# Minibinder variants against a Buchnera GTP cyclohydrolase 1 type 2 homolog

The target was the GTP cyclohydrolase 1 type 2 homolog from Buchnera aphidicola subsp. Baizongia pistaciae.

Target sequence: MNNFELEKIVNKKLNSNQYNDVIPNGLQIEGRPKIKKIVTGVTACQLLIDLAISNNAHGIIVHHGLFWDNHPKIIKGIYRHRIKSILANNINLYSWHFPLDVHPILGNNAQIGHILNINVRGYIKSCVPWGMLKEPIKSKDMSQLITQKFHRVPFYYGNNITQNIHKIAWCSGKGQKFINFIPEYGVDTFLTGEVSEETIHFAHENKLHFFSIGHHASEINGIKALTNWLKIKFSLDINFINIDNPI

Starting binder sequence: SLYEAMMDDGMNAPRYLAIALARSRRLRAEVEAAGGPSEDIRSRLTHAYFVLGMVLPDDDPEYQAAARIYQ

Computed backbone of the complex, before any changes:
């Protein structure tokens, strides 16, 4: 497959041009024009790049790329090493950030909802889904489900809340700031990838169950879904590699 | 789930699509009989809906019909 054709296919599937993002979505570093083997991962860290090189990959697709809108246009330190490794091996680097969070099937948020059995009913700020479980459950049972499905024990606040979990708002990654908009939607629970000190005060004062499932853990399933979509639709030699990350 | 099985056995995507289509059509008939979707019907549709969304084009009538019920 041609490297620019792959970019067009994914941009069309994810509707990348419909969103304002803090990164350039799509092809961030151009490599060889013909792609036969692709490695995917959450983040374009050095270890993922080194593994892609070892596997003779022609492309790397990640959720977290190398360029951010408000970073200086300066190539130093670890970014220099990453970019050098990619360029020296003629590898294409692709990144899809926000479009891969919000896509209704492939997106990180859709995958979390599916895995946790939450039926989507609406969206907060157009990007944070909220929805309902079939039946209310205890917070202990939600923690067990998260642990089973995401392979880490979540951070949980809400032990003094007697109401069961039924209506959940959620998003992947660093979404804890959205807690400010949650009470307006009548949900009892907010779930995201991170937690800040202030998050707990907002949860307490709004009587919300709160879960942090982990930033990395919450963003594995979107890139895996994209990997499988590309494999199924185009018969690509494409494989996800997990780089262990405790958060 | 049907979706998880397809993700683990991607070379059999047509088989999982056929099962998902049958489930989606059955559940749509239940929605019509009930006068609208319920959370039970949405929950039972979820895995088939994700299979359809993974395999079918975005504008496919079967996917769109399932999406309207799920949401």
């Amino acid at each position: 497959m041609n490297n620019f054709e792959l970019e067009k296919i994914v941009n069309k599937k994810l509707n990348s041009n419909q969103y304002n993002d803090v990164i350039p979505n799509g092809l961030q570093i151009e490599g060889r024009p013909k792609i036969k083997k692709i490695v995917t991962g959450v983040t374009a860290c050095q270890l993922l790049i080194d593994l892609a090189i070892s596997n003779n990959a022609h492309g790397i697709i990640v959720h977290h790329g190398l360029f951010w809108d408000n970073h200086p246009k300066i190539i130093k330190g670890i970014y220099r090493h990453r970019i050098k490794s990619i360029l020296a091996n003629n590898i294409n680097l692709y990144s899809w950030h926000f479009p891969l969070d919000v896509h209704p099937i492939l997106g990180n948020n859709a995958q979390i909802g599916h895995i946790l059995n939450i039926n989507v009913r609406g969206y907060i700020k157009s990007c944070v889904p909220w929805g309902m479980l079939k039946e209310p459950i205890k917070s202990k049972d939600m923690s067990q489900l998260i642990t089973q499905k995401f392979h880490r024990v979540p951070f949980y606040y809400g032990n003094n809340i007697t109401q069961n979990i039924h209506k959940i708002a959620w998003c992947s990654g660093k979404g804890q700031k959205f807690i400010n908009f949650i009470p307006e939607y009548g949900v009892d629970t907010f779930l995201t990838g991170e937690v800040s000190e202030e998050t707990i005060h907002f949860a307490h004062e709004n009587k919300l169950h709160f879960f942090s499932i982990g930033h990395h853990a919450s963003e594995i399933n979107g890139i895996k879904a994209l990997t499988n979509w590309l494999k199924i639709k185009f018969s690509l030699d494409i494989n996800f590699i997990n780089i262990d990350n405790p958060i | 789930s049907l979706y998880e099985a397809m993700m683990d056995d991607g070379m059999n995507a047509p088989r999982y699509l056929a099962i998902a289509l049958a489930r989606s059509r059955r559940l749509r008939a239940e929605v019509e009989a009930a006068g609208g979707p319920s959370e039970d019907i949405r929950s039972r549709l979820t895995h088939a809906y994700f299979v359809l969304g993974m395999v079918l084009p975005d504008d496919d009538p079967e996917y769109q019909a399932a999406a309207r019920i799920y949401q």

All structures and changes in binding were predicted computationally, and none was measured experimentally.

## 1. p.Thr46His

The edit p.Thr46His, in binder helix 3, was predicted to impair binding and was dropped. Threonine had rested against target His114. Histidine kept that contact, reached target Asn117, and hydrogen-bonded to the target's Asn119 and His114 backbone. However, binder Glu39 and His47 each lost a hydrogen bond, so the larger ring may have gained its contacts at its neighbours' expense.

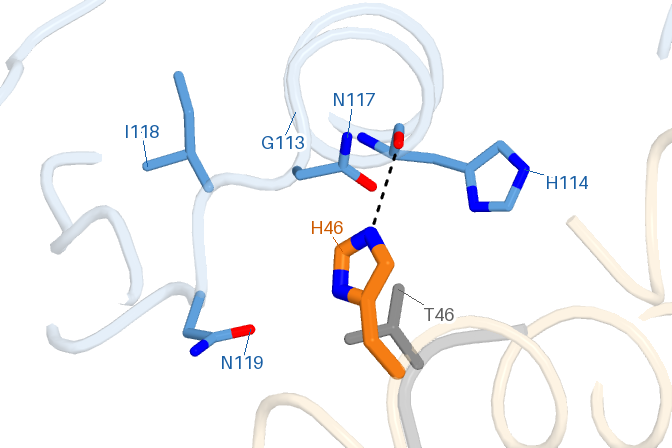
The p.Thr46His edit, with the old side chain in gray, the new one in orange, and target residues including His114, Asn117 and Asn119 in blue. Throughout, dashed lines are the polar contacts of just the one model drawn; the text goes by what most predictions agree on, which may be fewer bonds.

## 2. p.Tyr70Leu

In helix 4, p.Tyr70Leu was predicted to boost binding greatly, and this candidate became the parent sequence. Tyrosine had hydrogen-bonded to the backbone of target Ile118 and leaned on target Val120, whereas leucine only grazed Val120. Elsewhere, binder Tyr3 switched its hydrogen bond from target Gln111 to Asn228. The local contacts did not explain the gain, although removing a bulky ring may have let the binder settle differently.

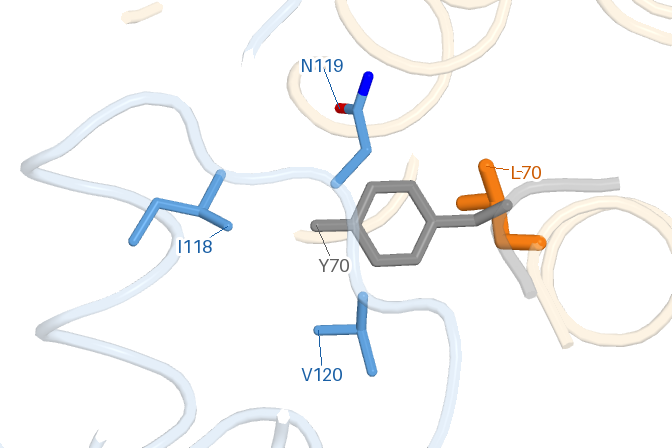
The p.Tyr70Leu edit beside target Ile118, Asn119 and Val120.

## 3. p.Asp58Glu

The loop edit p.Asp58Glu was predicted to be neutral, leaving the parent sequence unchanged. Aspartate had formed a salt bridge with target Lys13, while the longer glutamate found no stable partner. That bridge therefore appeared to contribute little.

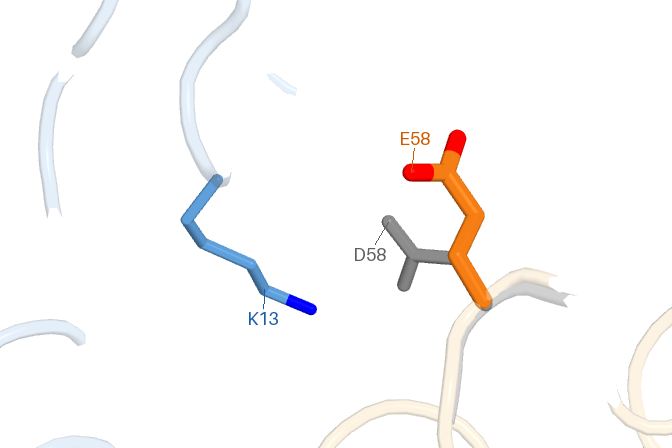
The p.Asp58Glu edit with target Lys13.

## 4. p.Phe50Ala

The candidate carrying p.Phe50Ala in helix 3 was a far poorer predicted binder and was discarded. The phenyl ring had lain against target Ile105, Ala110 and His114, of which alanine reached only His114. A methyl group probably left much of this largely nonpolar patch uncovered.

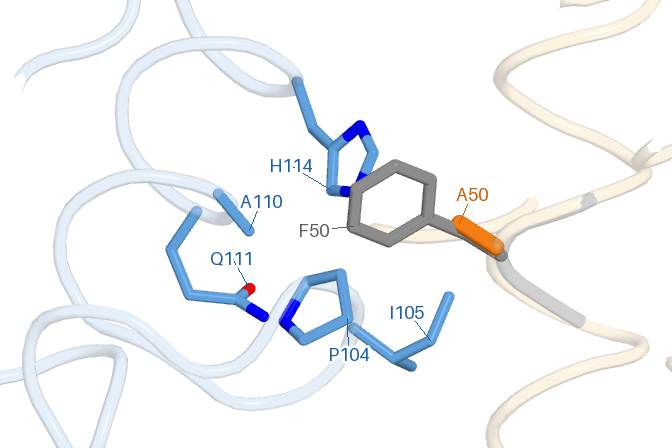
The p.Phe50Ala edit among target residues including Ile105, Ala110 and His114.

## 5. p.Ser43Asn

Predicted binding was essentially unchanged by p.Ser43Asn in helix 3, and the edit was not kept. Serine's hydrogen bond to target Asn119 gave way to glancing contacts with target Asn117 and Asn119, and binder Arg42 lost its packing against the target. Neither interaction seemed essential.

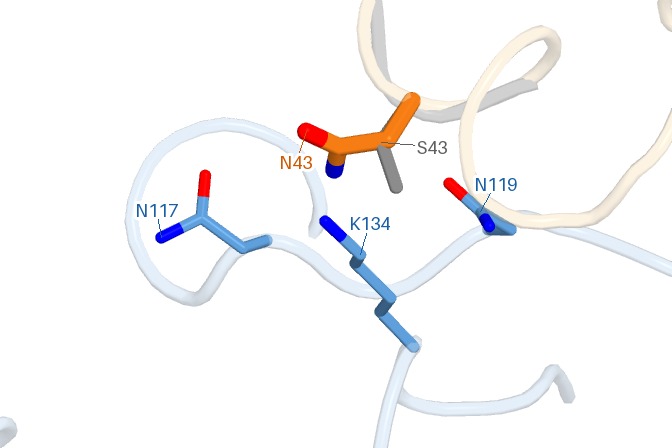
The p.Ser43Asn edit near target Asn117, Asn119 and Lys134.

## 6. p.His47Asp

Also in helix 3, p.His47Asp was predicted to improve binding, and it entered the parent sequence. Histidine had simply rested against target His114 in the previous parent, whereas aspartate formed a hydrogen bond with it. A compact carboxylate is a good acceptor for an imidazole NH, which plausibly accounted for the gain. Binder Tyr3 also returned to target Gln111 and His114, but it had done so with p.Phe50Ala too, so that shift alone was no guide to the outcome.

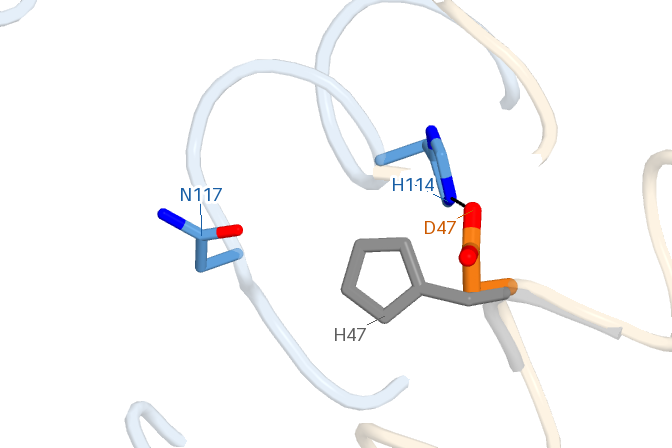
The p.His47Asp edit with target His114 and Asn117.

## 7. p.Arg42Trp

The helix 3 edit p.Arg42Trp was predicted to have little effect on binding and was set aside. Arginine had contacted target Asn119 and Arg121, placing two positive charges close together. Tryptophan kept both contacts without the charge, but binder Asp40 and Ser43 each lost an interaction, possibly offsetting any relief.

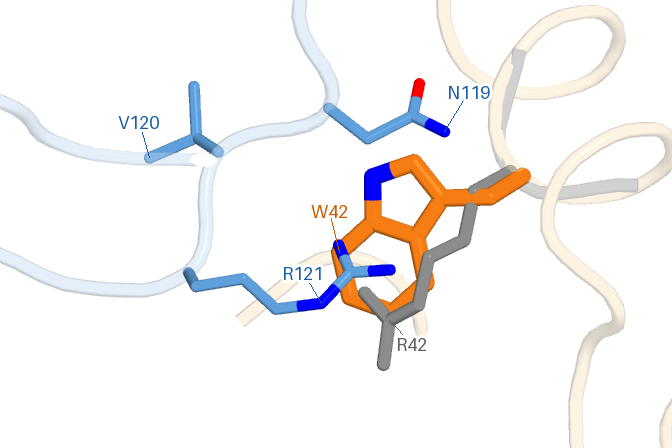
The p.Arg42Trp edit alongside target Asn119, Val120 and Arg121.

## 8. p.Gly10Pro

With p.Gly10Pro, in the loop after helix 1, the candidate was a better predicted binder and became the parent sequence. Glycine had scarcely reached target Ile232. Proline nestled against Asn228, Lys231 and Ile232 on a target helix, and binder Met7 gained a backbone hydrogen bond with target Asn228. The added nonpolar surface was a likely cause, perhaps helped by a stiffer loop.

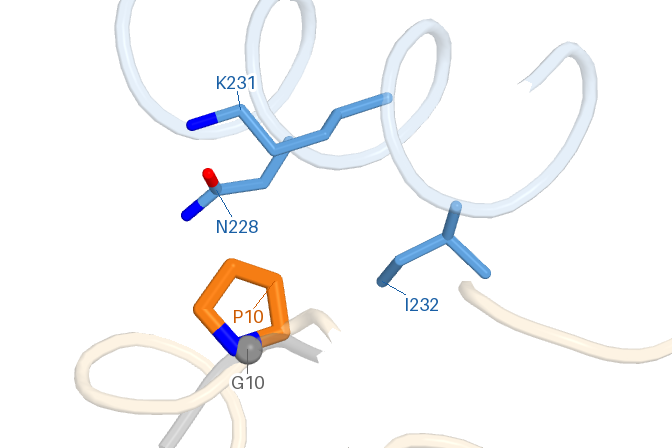
The p.Gly10Pro edit beside target Asn228, Lys231 and Ile232.

## 9. p.Arg42Leu

Back in helix 3, p.Arg42Leu was predicted to be neutral, so arginine stayed. Leucine removed the positive charge near target Arg121 but only brushed that residue and target Asn119. Either lost packing balanced reduced repulsion, or neither mattered much.

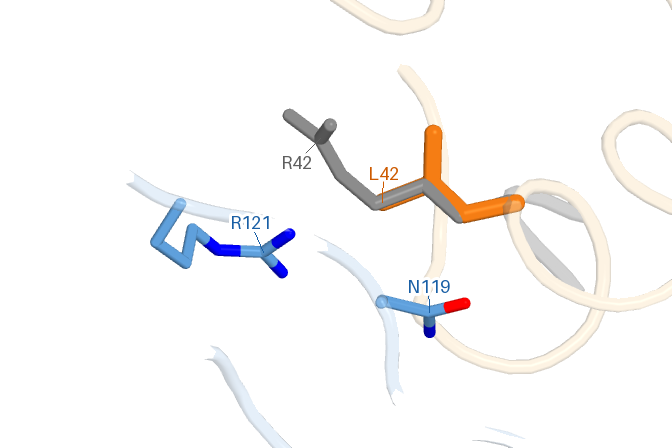
The p.Arg42Leu edit with target Asn119 and Arg121.

## 10. p.Ser1Leu

At the binder's N terminus, p.Ser1Leu was predicted neither to boost nor to diminish binding and was not retained. Serine had made marginal contact with target His114, and leucine merely skimmed target His114 and Asn117. The chain end probably offered too little burial to reward a hydrophobic side chain.

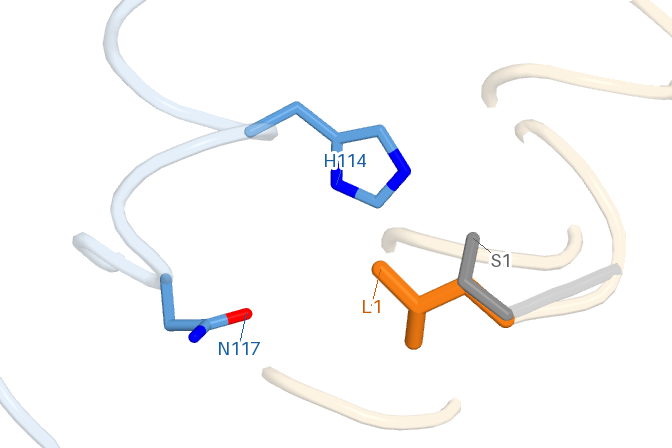
The p.Ser1Leu edit near target His114 and Asn117.

## 11. p.Pro57Glu

The candidate with p.Pro57Glu, in the loop before helix 4, was predicted to bind about as well as the parent sequence, which was kept. Proline had hardly contacted target Lys233, whereas glutamate formed a salt bridge with it. Surface ion pairs often only just repay the cost of shedding water, which may have applied here.

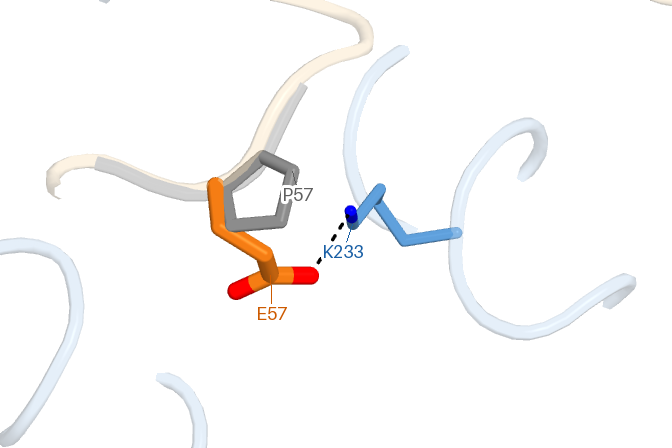
The p.Pro57Glu edit with target Lys233.

## 12. p.Tyr63Phe

In helix 4, p.Tyr63Phe was predicted to be neutral and was not carried forward. Both rings sat against target Ile105, suggesting that this nonpolar contact had no need of the hydroxyl group.

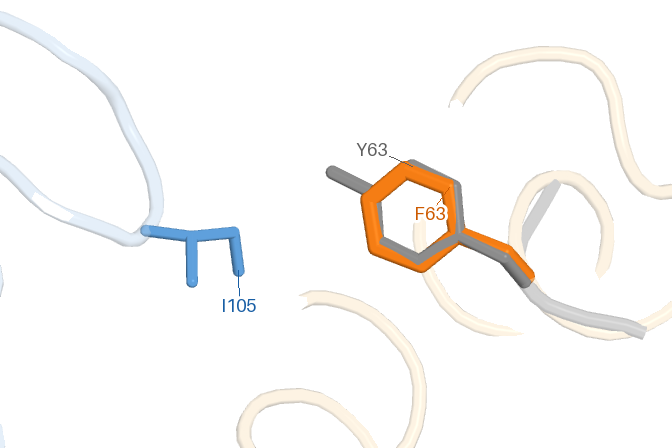
The p.Tyr63Phe edit beside target Ile105.

## 13. p.Pro10Leu

The loop edit p.Pro10Leu left predicted binding about the same, and proline remained. Leucine covered the same target residues, Asn228, Lys231 and Ile232, although the backbone hydrogen bond between binder Met7 and the target disappeared. This suggested that filling the site mattered more than proline's rigidity.

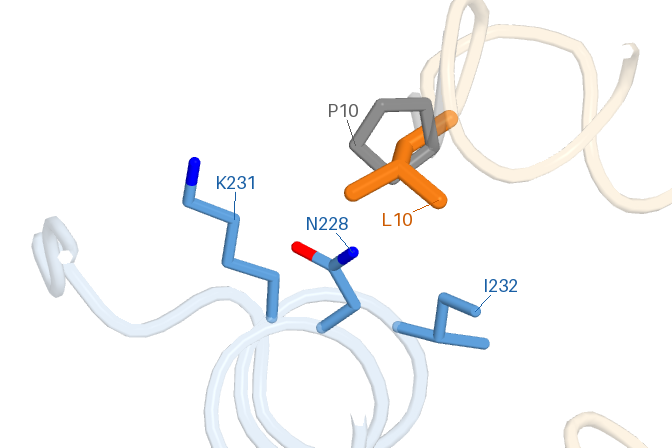
The p.Pro10Leu edit alongside target Asn228, Lys231 and Ile232.

## 14. p.Arg42His

No appreciable change in binding was predicted for p.Arg42His in helix 3, and the parent sequence stood. Histidine stayed against target Asn119 and hydrogen-bonded to it, but gave up arginine's contact with target Arg121. Together with tryptophan and leucine, it pointed to a tolerant position.

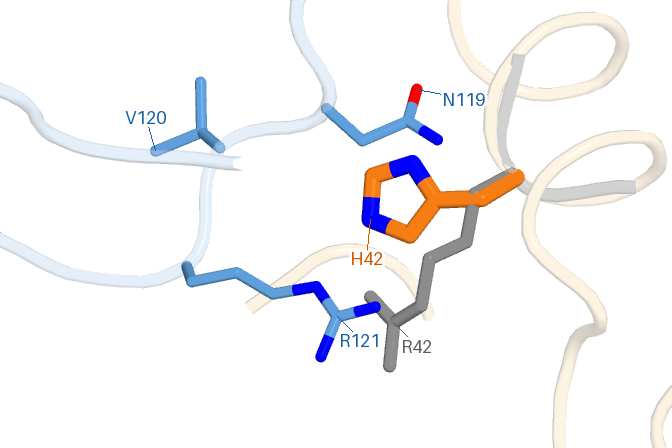
The p.Arg42His edit near target Asn119, Val120 and Arg121.

## Final sequence and target preferences

The best design combined p.Tyr70Leu, p.His47Asp and p.Gly10Pro. It was a far better predicted binder than the starting sequence, and its interface was modelled with confidence.

Final binder sequence: SLYEAMMDDPMNAPRYLAIALARSRRLRAEVEAAGGPSEDIRSRLTDAYFVLGMVLPDDDPEYQAAARILQ

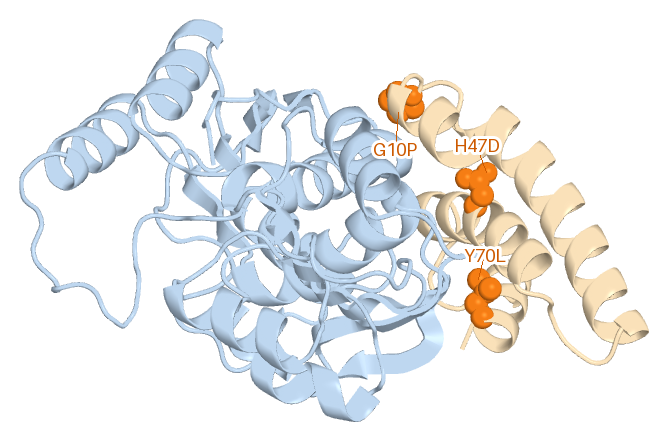
The final complex, with the target in pale blue, the binder in pale orange, and side chains that differ from the start as orange spheres.

The predictions favored a large nonpolar side chain at binder position 50, where phenylalanine covered target Ile105, Ala110 and His114. Binder Tyr49 and Met54, both untested, also met target Ile105, as did either aromatic ring tried at position 63. The other preferences were a short hydrogen-bond acceptor at position 47 facing target His114, proline or leucine at position 10 against the target helix bearing Ile232, and leucine over tyrosine at position 70.

The edits to avoid, both predicted to be deleterious, were shrinking binder Phe50 to alanine and enlarging binder Thr46 to histidine. Binder positions 1, 42, 43, 57 and 58 tolerated the edits tried, and an extra hydrogen bond or salt bridge did not by itself ensure better predicted binding.